The target is an alpha/beta hydrolase fold domain-containing protein from Pseudomonadota.

Target sequence: MRLRNRPAWLKQFCSDSTLWSPWTDISETGDSYVTLRDAEPFFTYQDVLGPSALAYADETDHRHPYVSPVYGDFAKGFPPTLIQGGTKEIFLSNFVRLHQALDQAGQTVKLDLYEGMPHVFMAALPESPESRVAVSKAGDWVSEHLLDD

Starting minibinder: GRRVRFIEIDVRLPDGFTNDDLMRAVEAMQRARREAIARPPPDDAAIVKVHFLHRGRVVIEDPMPAPNPASASEPDGHEVIVIDLDRSRERR

Here is the predicted structure of the unmutated complex.
Amino acid sequence: MRLRNRPAWLKQFCSDSTLWSPWTDISETGDSYVTLRDAEPFFTYQDVLGPSALAYADETDHRHPYVSPVYGDFAKGFPPTLIQGGTKEIFLSNFVRLHQALDQAGQTVKLDLYEGMPHVFMAALPESPESRVAVSKAGDWVSEHLLDD
Amino acid sequence: GRRVRFIEIDVRLPDGFTNDDLMRAVEAMQRARREAIARPPPDDAAIVKVHFLHRGRVVIEDPMPAPNPASASEPDGHEVIVIDLDRSRERR
């Protein structure tokens, strides 16, 4: 495996967090890579995601848990996690699969999906009511689970 | 293959931030993202990664792999932008 400096993403993923549109399986595994290919407004796998995945790790490592966190062993523990994403994202299967993995492992997790919203709509569509609601929920989650006074 | 440009935006939140502080931080991130994507070369694909940090810990992120420097498949294009909103402790 060719992970020279273990990615900061993996280290940060193991802290208490809110995850915006997480890309948790870079191996192009999951139905939304196909079913939402034409609905996704920002990315194609061929032009953007595939080259990014190969720049990150050799293809033979794409299913390793350090590379694609959805394959992680969550039974050992995981911080309370809020997953936020839109329904018009090629990554939708990534959100659903991570939520199921955490939930089935008995971890505290919430899946918060926004109809019609694209990848990281909190950044891309700042004026939308959905963005304001999502940011407010992220703040509440951090306050409830991370910020002990 | 296709050239991919990586842009990382690290937003440092004030200690004990409120939801209003977070909304202000998101607005600052949105401005930085828009400006970074607009910079040349505009034909490259841009992958943007965002971290919101409190006391040095990531509390909100859009997780994605960073480029592996050992890979020879892509040109160097990784840009890091730091937005430090914890000014009340540093700039008194």
């Amino acid at each position: 495996m060719r992970l020279r400096n273990r990615p900061a993403w993996l280290k940060q993923f193991c802290s208490d967090s809110t995850l915006w549109s997480p890309w948790t399986d870079i191996s192009e595994t999951g139905d939304s890579y196909v079913t939402l290919r034409d609905a996704e407004p920002f990315f194609t796998y061929q032009d953007v995601l595939g080259p990014s995945a190969l720049a990150y790790a050799d293809e033979t490592d794409h299913r390793h848990p350090y590379v694609s966190p959805v394959y992680g062993d969550f039974a050992k523990g995981f911080p309370p996690t809020l997953i936020q994403g839109g329904t018009k994202e090629i990554f939708l299967s990534n959100f659903v699969r991570l939520h199921q993995a955490l939930d089935q492992a008995g971890q505290t997790v919430k899946l918060d999906l926004y109809e019609g919203m694209p990848h990281v709509f909190m950044a891309a569509l700042p004026e939308s009511p959905e963005s304001r609601v999502a940011v407010s929920k992220a703040g509440d989650w951090v306050s409830e689970h991370l910020l002990d006074d | 293959g296709r050239r991919v440009r990586f842009i990382e935006i690290d937003v440092r939140l004030p200690d004990g931030f409120t939801n209003d502080d977070l909304m202000r931080a998101v607005e600052a991130m949105q401005r930085a993202r828009r400006e970074a994507i607009a910079r040349p070369p505009p034909d490259d694909a841009a992958i943007v990664k965002v971290h919101f940090l409190h006391r040095g810990r990531v509390v909100i992120e859009d997780p994605m792999p960073a480029p592996n420097p050992a890979s020879a498949s892509e040109p160097d294009g990784h840009e890091v932008i730091v937005i430090d909103l914890d000014r009340s402790r540093e700039r008194r």

All structures and outcomes here are in silico predictions from a model's assessment of the interface, not measurements of binding.

## Step 1: M64T

With M64T, the binder ranks about level with the starting design. Position 64 is in the binder's third strand, where methionine only grazes the target's W23. Threonine does the same, although the pose shifts, so there seems to be little side-chain contact to lose. The starting design remains the current lead.

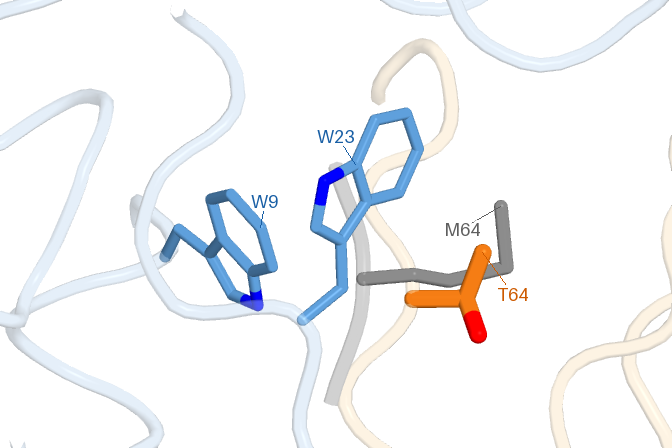
M64T beside target W9 and W23, with the old side chain in gray, the new one in orange and target residues in blue. These views use one predicted model apiece and draw its polar contacts as dashes; the description keeps to bonds found in a majority of the models.

## Step 2: D62F and S71A

D62F and S71A together give a far poorer predicted binder and are dropped. In the lead, D62 on strand 3 lies against target W20 and V120, while loop residue S71 just brushes target A55. The model cannot place the variant reliably. A rigid ring may fit badly at 62, but the pair does not isolate that effect.

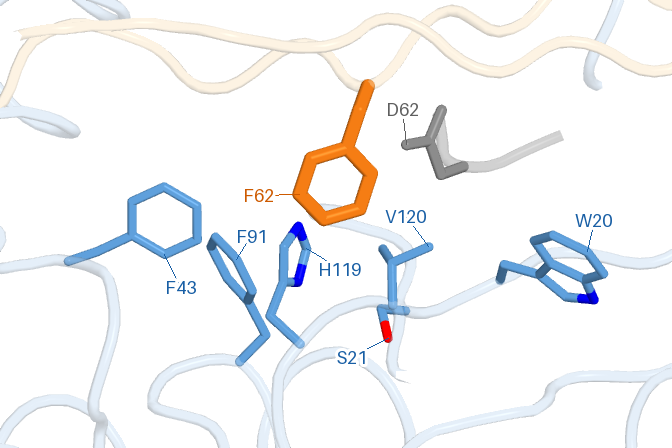
D62F laid onto the lead's pose, with target W20, F43, F91, H119 and V120.

## Step 3: E61F

E61F leaves predicted affinity essentially unchanged. The backbone of binder residue 61 hydrogen-bonds to the backbone of target T18 and W20, pairing strand with strand. Phenylalanine keeps this pairing and adds contact with target F13 and L19, to no net benefit. The backbone appears to do the main work here, and E61 stays.

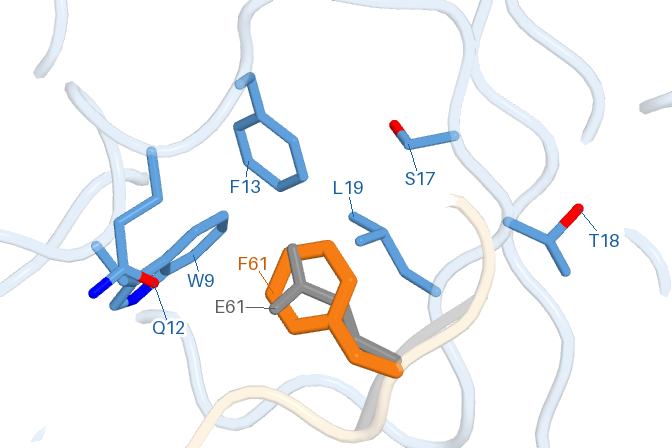
E61F with target F13, T18 and L19.

## Step 4: V59E and D62P

The combination of V59E and D62P ranks far lower, so the lead stands. Binder V59 pairs with the backbone of target T18 and rests against V142 and L146, while D62 meets target W20 and V120. No dependable pose emerges for the variant. Either substitution could be responsible: glutamate brings charge to a hydrophobic patch, and proline tends to disrupt a strand.

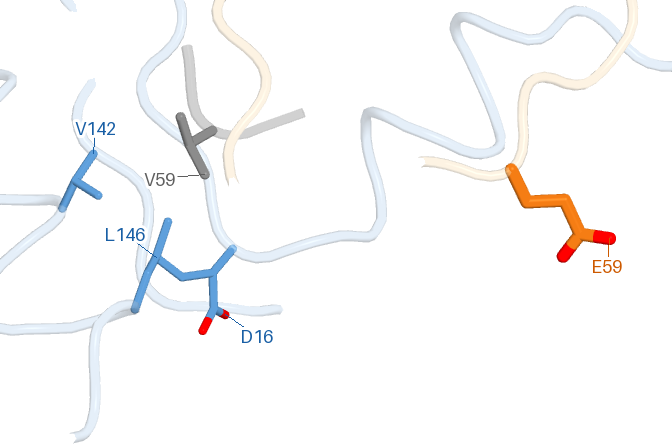
V59E laid onto the lead's pose, near target D16, V142 and L146.

## Step 5: Q30R

Q30R makes no appreciable difference to the ranking and is not kept. From the binder's first helix, Q30 hydrogen-bonds to the backbone of target M122 and touches A123 and P126. Arginine retains only the P126 contact, which suggests that the glutamine's hydrogen bond is dispensable.

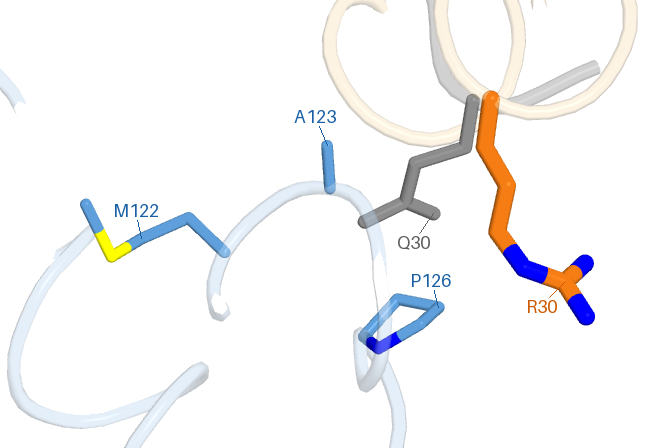
Q30R next to target M122, A123 and P126.

## Step 6: F17T

Predicted affinity holds roughly steady with F17T. The binder's loop residue F17 covers target V142 and L147, whereas the smaller threonine only skims S143 and L147. Elsewhere, binder E61 gains contact with target Q12. The ring looks useful but seems not to be essential, and the lead is unchanged.

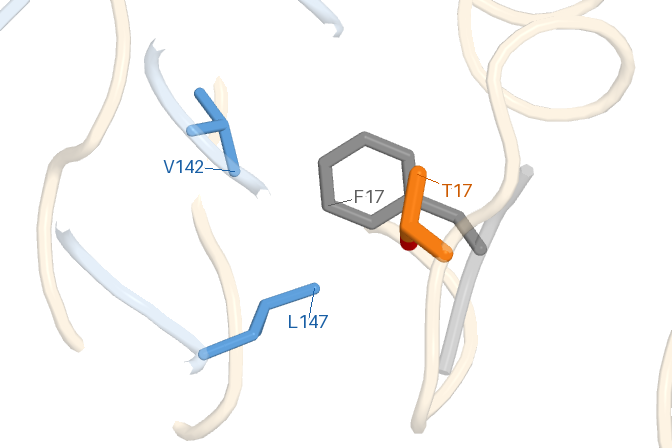
F17T with target V142 and L147.

## Step 7: D62L

D62L is predicted to destabilize the complex severely and is discarded. Leucine might seem a natural partner for target W20 and V120, the aspartate's neighbors, yet the variant has no convincing bound pose. Hydrophobicity alone is evidently not enough at 62 in this design. Shape may matter, but the contacts do not establish the cause.

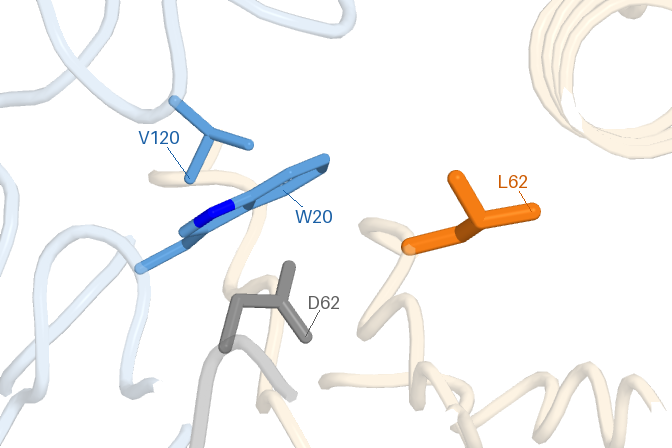
D62L laid onto the lead's pose, beside target W20 and V120.

## Step 8: F6H, N19R and P63H

F6H, N19R and P63H together rank on a par with the lead, which stays. On binder strand 1, H6 lightly touches target S52, where F6 had no steady partner. On helix 1, N19 touched target G139 and hydrogen-bonded to D140; arginine forms a salt bridge with D140 and a hydrogen bond to S136. H63 keeps the proline's contacts with target W9, P22 and W23 but loses L19.

Binder R33 also reaches target A123 and A124, while binder L22, M23 and H54 lose contacts. These gains and losses may cancel.

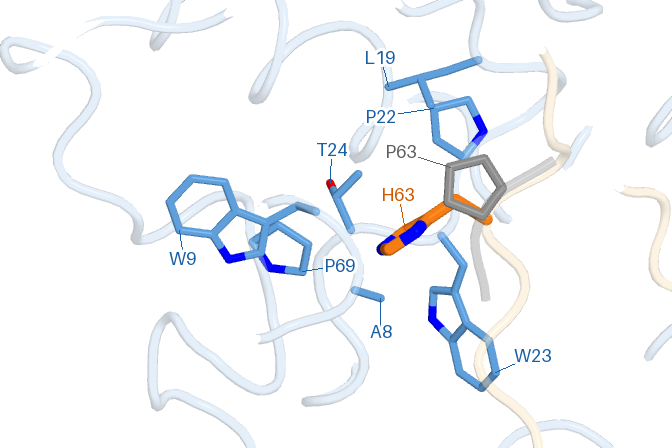
P63H among target W9, L19, P22 and W23.

## Step 9: L22F, F52V and I60V

The variant carrying L22F, F52V and I60V ranks worse and is set aside. On helix 1, F22 extends the leucine's contact with target V135 to A138 and G139. On strand 3, V60 meets target T18 and W20 just as isoleucine did. On strand 2, however, V52 no longer reaches W20. Binder M29 moves against that tryptophan and R33 gains contacts, while M23 and H54 lose some. Removing the ring at 52 is a plausible cause, though it is not tested alone in this step.

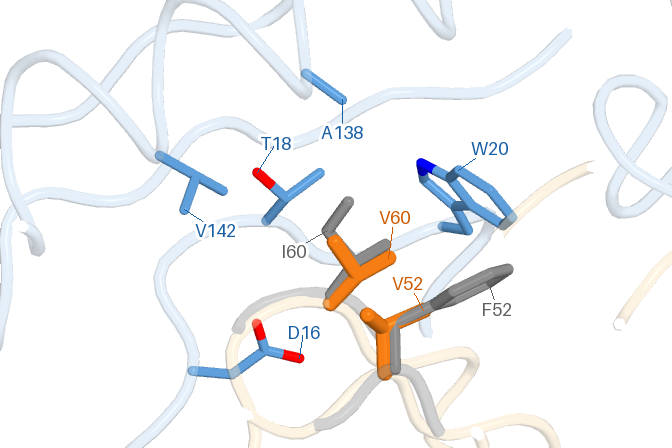
I60V and F52V near target T18, W20, A138 and V142.

## Step 10: V59Y, E61L and E74Y

Predicted affinity is much lower with V59Y, E61L and E74Y, and none is kept. The variant cannot be docked with confidence. In the lead, binder V59 and E61 both pair with the target strand, while loop residue E74 has no steady partner. Since 61 has already accepted phenylalanine, I would suspect tyrosine crowding target V142 and L146 at position 59, but that is an inference.

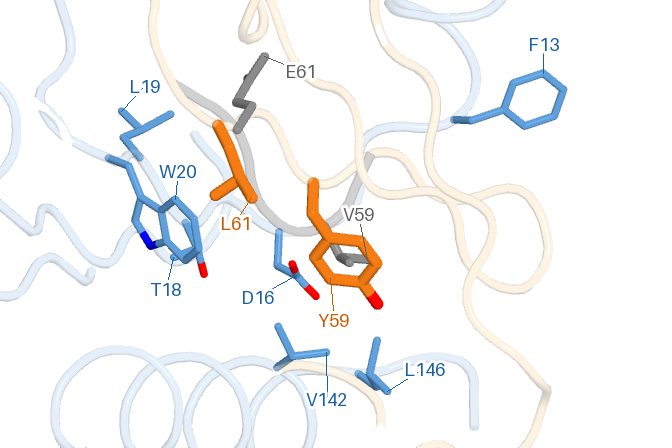
V59Y and E61L with target F13, T18, W20, V142 and L146.

## Step 11: F52T

F52T ranks far below the lead, so phenylalanine stays. The binder's F52 sits against target W20, and with threonine the model finds no trustworthy pose. Together with the F52V variant, this suggests that a short, branched side chain cannot replace the ring, which may both cover W20 and support the binder's own fold.

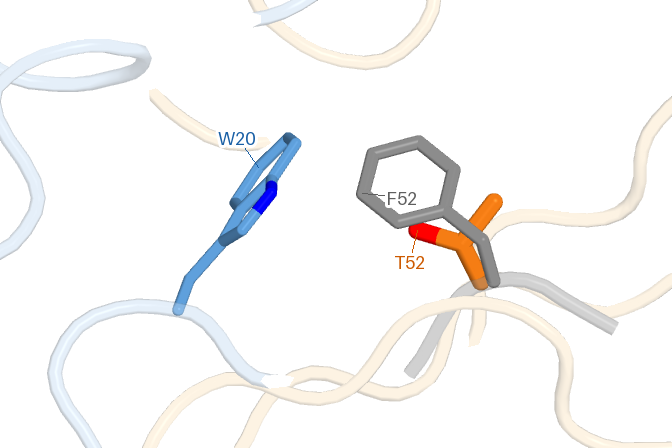
F52T beside target W20.

## Step 12: F17L and N19R

With F17L and N19R, the design is neither a better nor a poorer predicted binder. Binder L17 makes only glancing contact with target V142 and gives up L147. R19 again forms a salt bridge with target D140 and hydrogen-bonds to S136. Binder M29 and R33 gain contacts, while L22, M23 and V59 lose some. Neither variant containing this salt bridge has moved ahead, and the lead is retained.

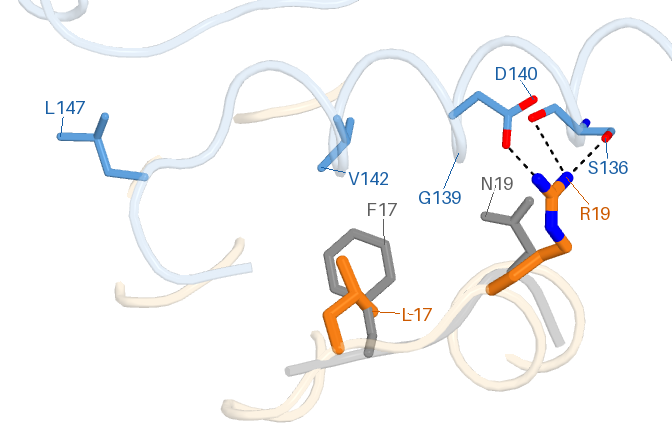
N19R and F17L with target S136, D140, V142 and L147.

## Step 13: V59K, P65N and N68I

V59K, P65N and N68I yield a poorer predicted binder and are not carried forward. K59 keeps the backbone pairing with target T18 and the V142 contact, but loses L146. On strand 3, binder P65 lay against target W23 and Y56, whereas asparagine only brushes P22 and W23. In the following loop, I68 lacks the asparagine's backbone bond to target A55 and hardly reaches Y56.

The pose shifts, and binder P63 trades target P22 for H119 and V120. With contacts thinning at all the substituted sites, none can take the blame alone.

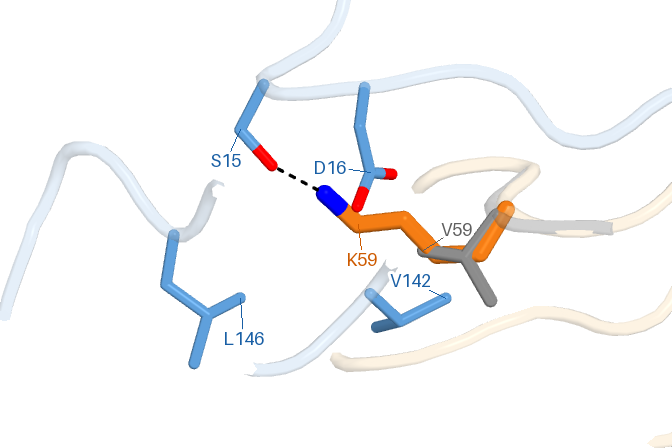
V59K near target D16, V142 and L146.

## Step 14: P63M

P63M ranks higher and becomes the current lead. The proline touched target W9, L19 and P22 and made a backbone bond with W23; methionine contacts only Q12. The pose shifts, bringing binder V4 against target A55 and binder R57 into a salt bridge with target D149, while binder M23 leaves target R132.

The local contacts do not explain the gain. Freeing the backbone from proline may help, but the earlier variant containing P63H did not improve, so the methionine itself may matter.

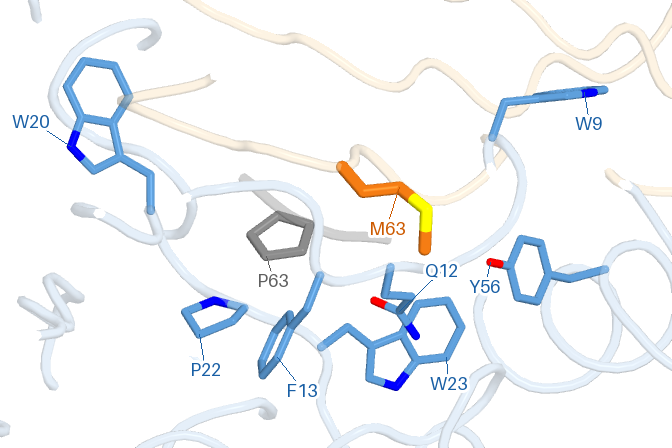
P63M with target W9, Q12, P22 and W23.

## Step 15: K49A and A70Y

Adding K49A and A70Y lowers predicted affinity, and both are dropped. In the new lead, K49 on binder strand 2 hydrogen-bonds to the backbone of target K11 and touches Q12. Alanine does neither. Loop position 70 goes from no steady contact to a faint one with target A55, and binder V4 and H54 lose their contacts with target A55 and L147. Losing the lysine's reach is a reasonable but unproven explanation.

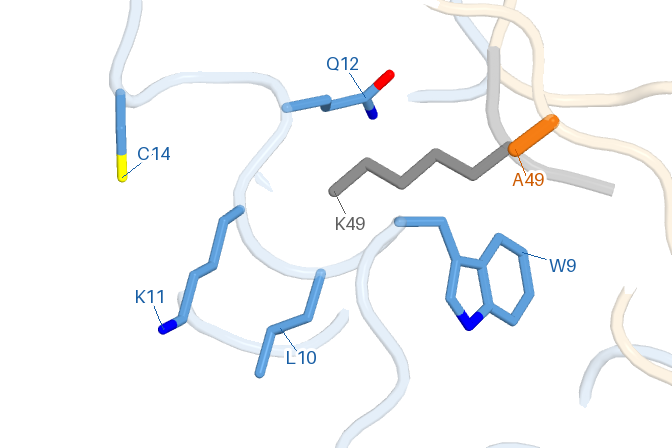
K49A near target W9, K11 and Q12.

## Step 16: P65D, P69A and E74R

P65D, P69A and E74R are together predicted to destabilize the complex, so the lead holds. Binder P65 now rests against target W23 and L49, and aspartate loses both. In the loop, position 69 has no steady partner before or after, and R74 merely grazes target N5. Both variants with a small polar residue at 65 have ranked lower, hinting that this site prefers a nonpolar one.

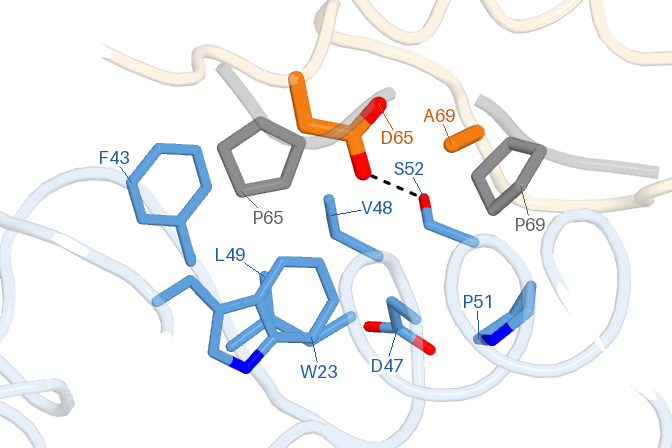
P65D and P69A with target W23, F43, V48 and L49.

## Step 17: E61T and P65F

E61T with P65F gives a better predicted binder, which takes over as the current lead. F65 keeps target W23 and L49 and also reaches F43, V48 and F91, a hydrophobic cluster well suited to an aromatic ring. T61 preserves the strand pairing and hydrogen-bonds to target D16, giving up the glutamate's contacts with F13, C14 and S15.

As the pose shifts, binder M64 meets target V120 and binder S73 forms a backbone bond with target A55. Filling the cluster is the likeliest source of the gain, although the substitutions are not separated.

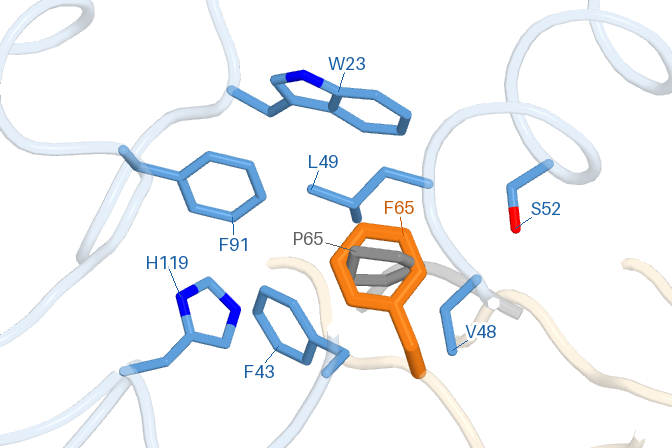
P65F among target W23, F43, V48, L49 and F91.

## Step 18: Q30R, D62M and S73Y

With Q30R, D62M and S73Y, the design ranks better, and all are kept. R30 retains the hydrogen bond that Q30 now makes to the backbone of target A123, and adds contact with P126. M62 lies against target W20 and V120, as aspartate did. Y73 trades the serine's contacts with target L54 and A55 for P51 and S52. Binder P67 gains target V48, while V4, V26 and T61 each lose a contact.

Credit cannot be assigned to any one substitution. Methionine may be accepted where leucine was not because it is unbranched and flexible, or because the pose has changed since then.

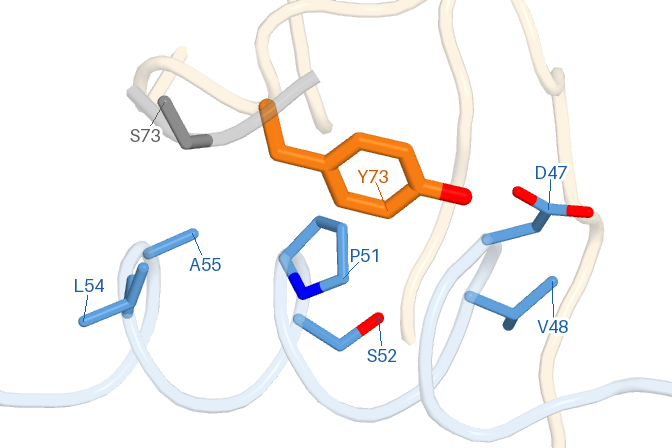
S73Y with target P51, S52, L54 and A55.

## What the predictions favor

The best design overall carries Q30R, E61T, D62M, P63M, P65F and S73Y. It ranks far higher than the start, with a confidently predicted interface.

Final sequence: GRRVRFIEIDVRLPDGFTNDDLMRAVEAMRRARREAIARPPPDDAAIVKVHFLHRGRVVITMMMFAPNPASAYEPDGHEVIVIDLDRSRERR

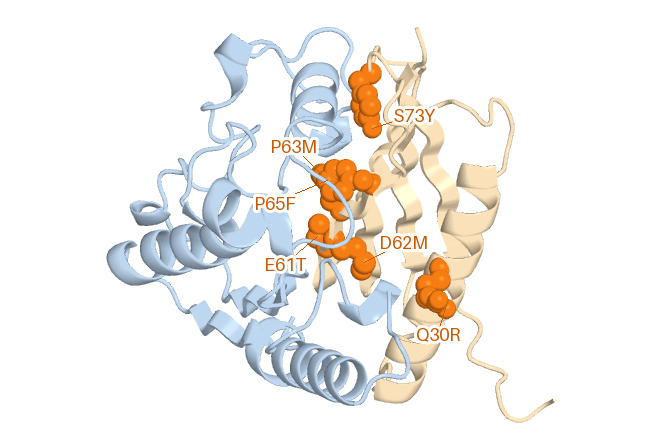
The final complex, with the target in pale blue, the binder in pale orange and the side chains that differ from the start as orange spheres.

The predictions favor a binder strand that pairs with target T18 and W20 through the backbone at 59 and 61. The side chain at 61 can vary, while valine looks safest at 59, beside target V142. Target W20 is surrounded by nonpolar binder residues, including V26, I60, M62 and F52, whose ring is worth keeping.

Further along, the model favors methionine at 63, which ends up against target W9 and W23, and an aromatic at 65 in the cluster of W23, F43, V48, L49 and F91. Long side chains at binder 30 and 49 can reach the target backbone, finally at A123 and W9, and Y73 covers target P51 and S52. Binder positions 17 and 19 appear more forgiving.

The substitutions to avoid are those found in lower-ranking variants, though most came in combination: short side chains at 49 and 52, charged or bulky ones at 59, and small polar ones at 65. Position 62 needs particular care, since variants with leucine, phenylalanine or proline there all rank far lower in the starting background.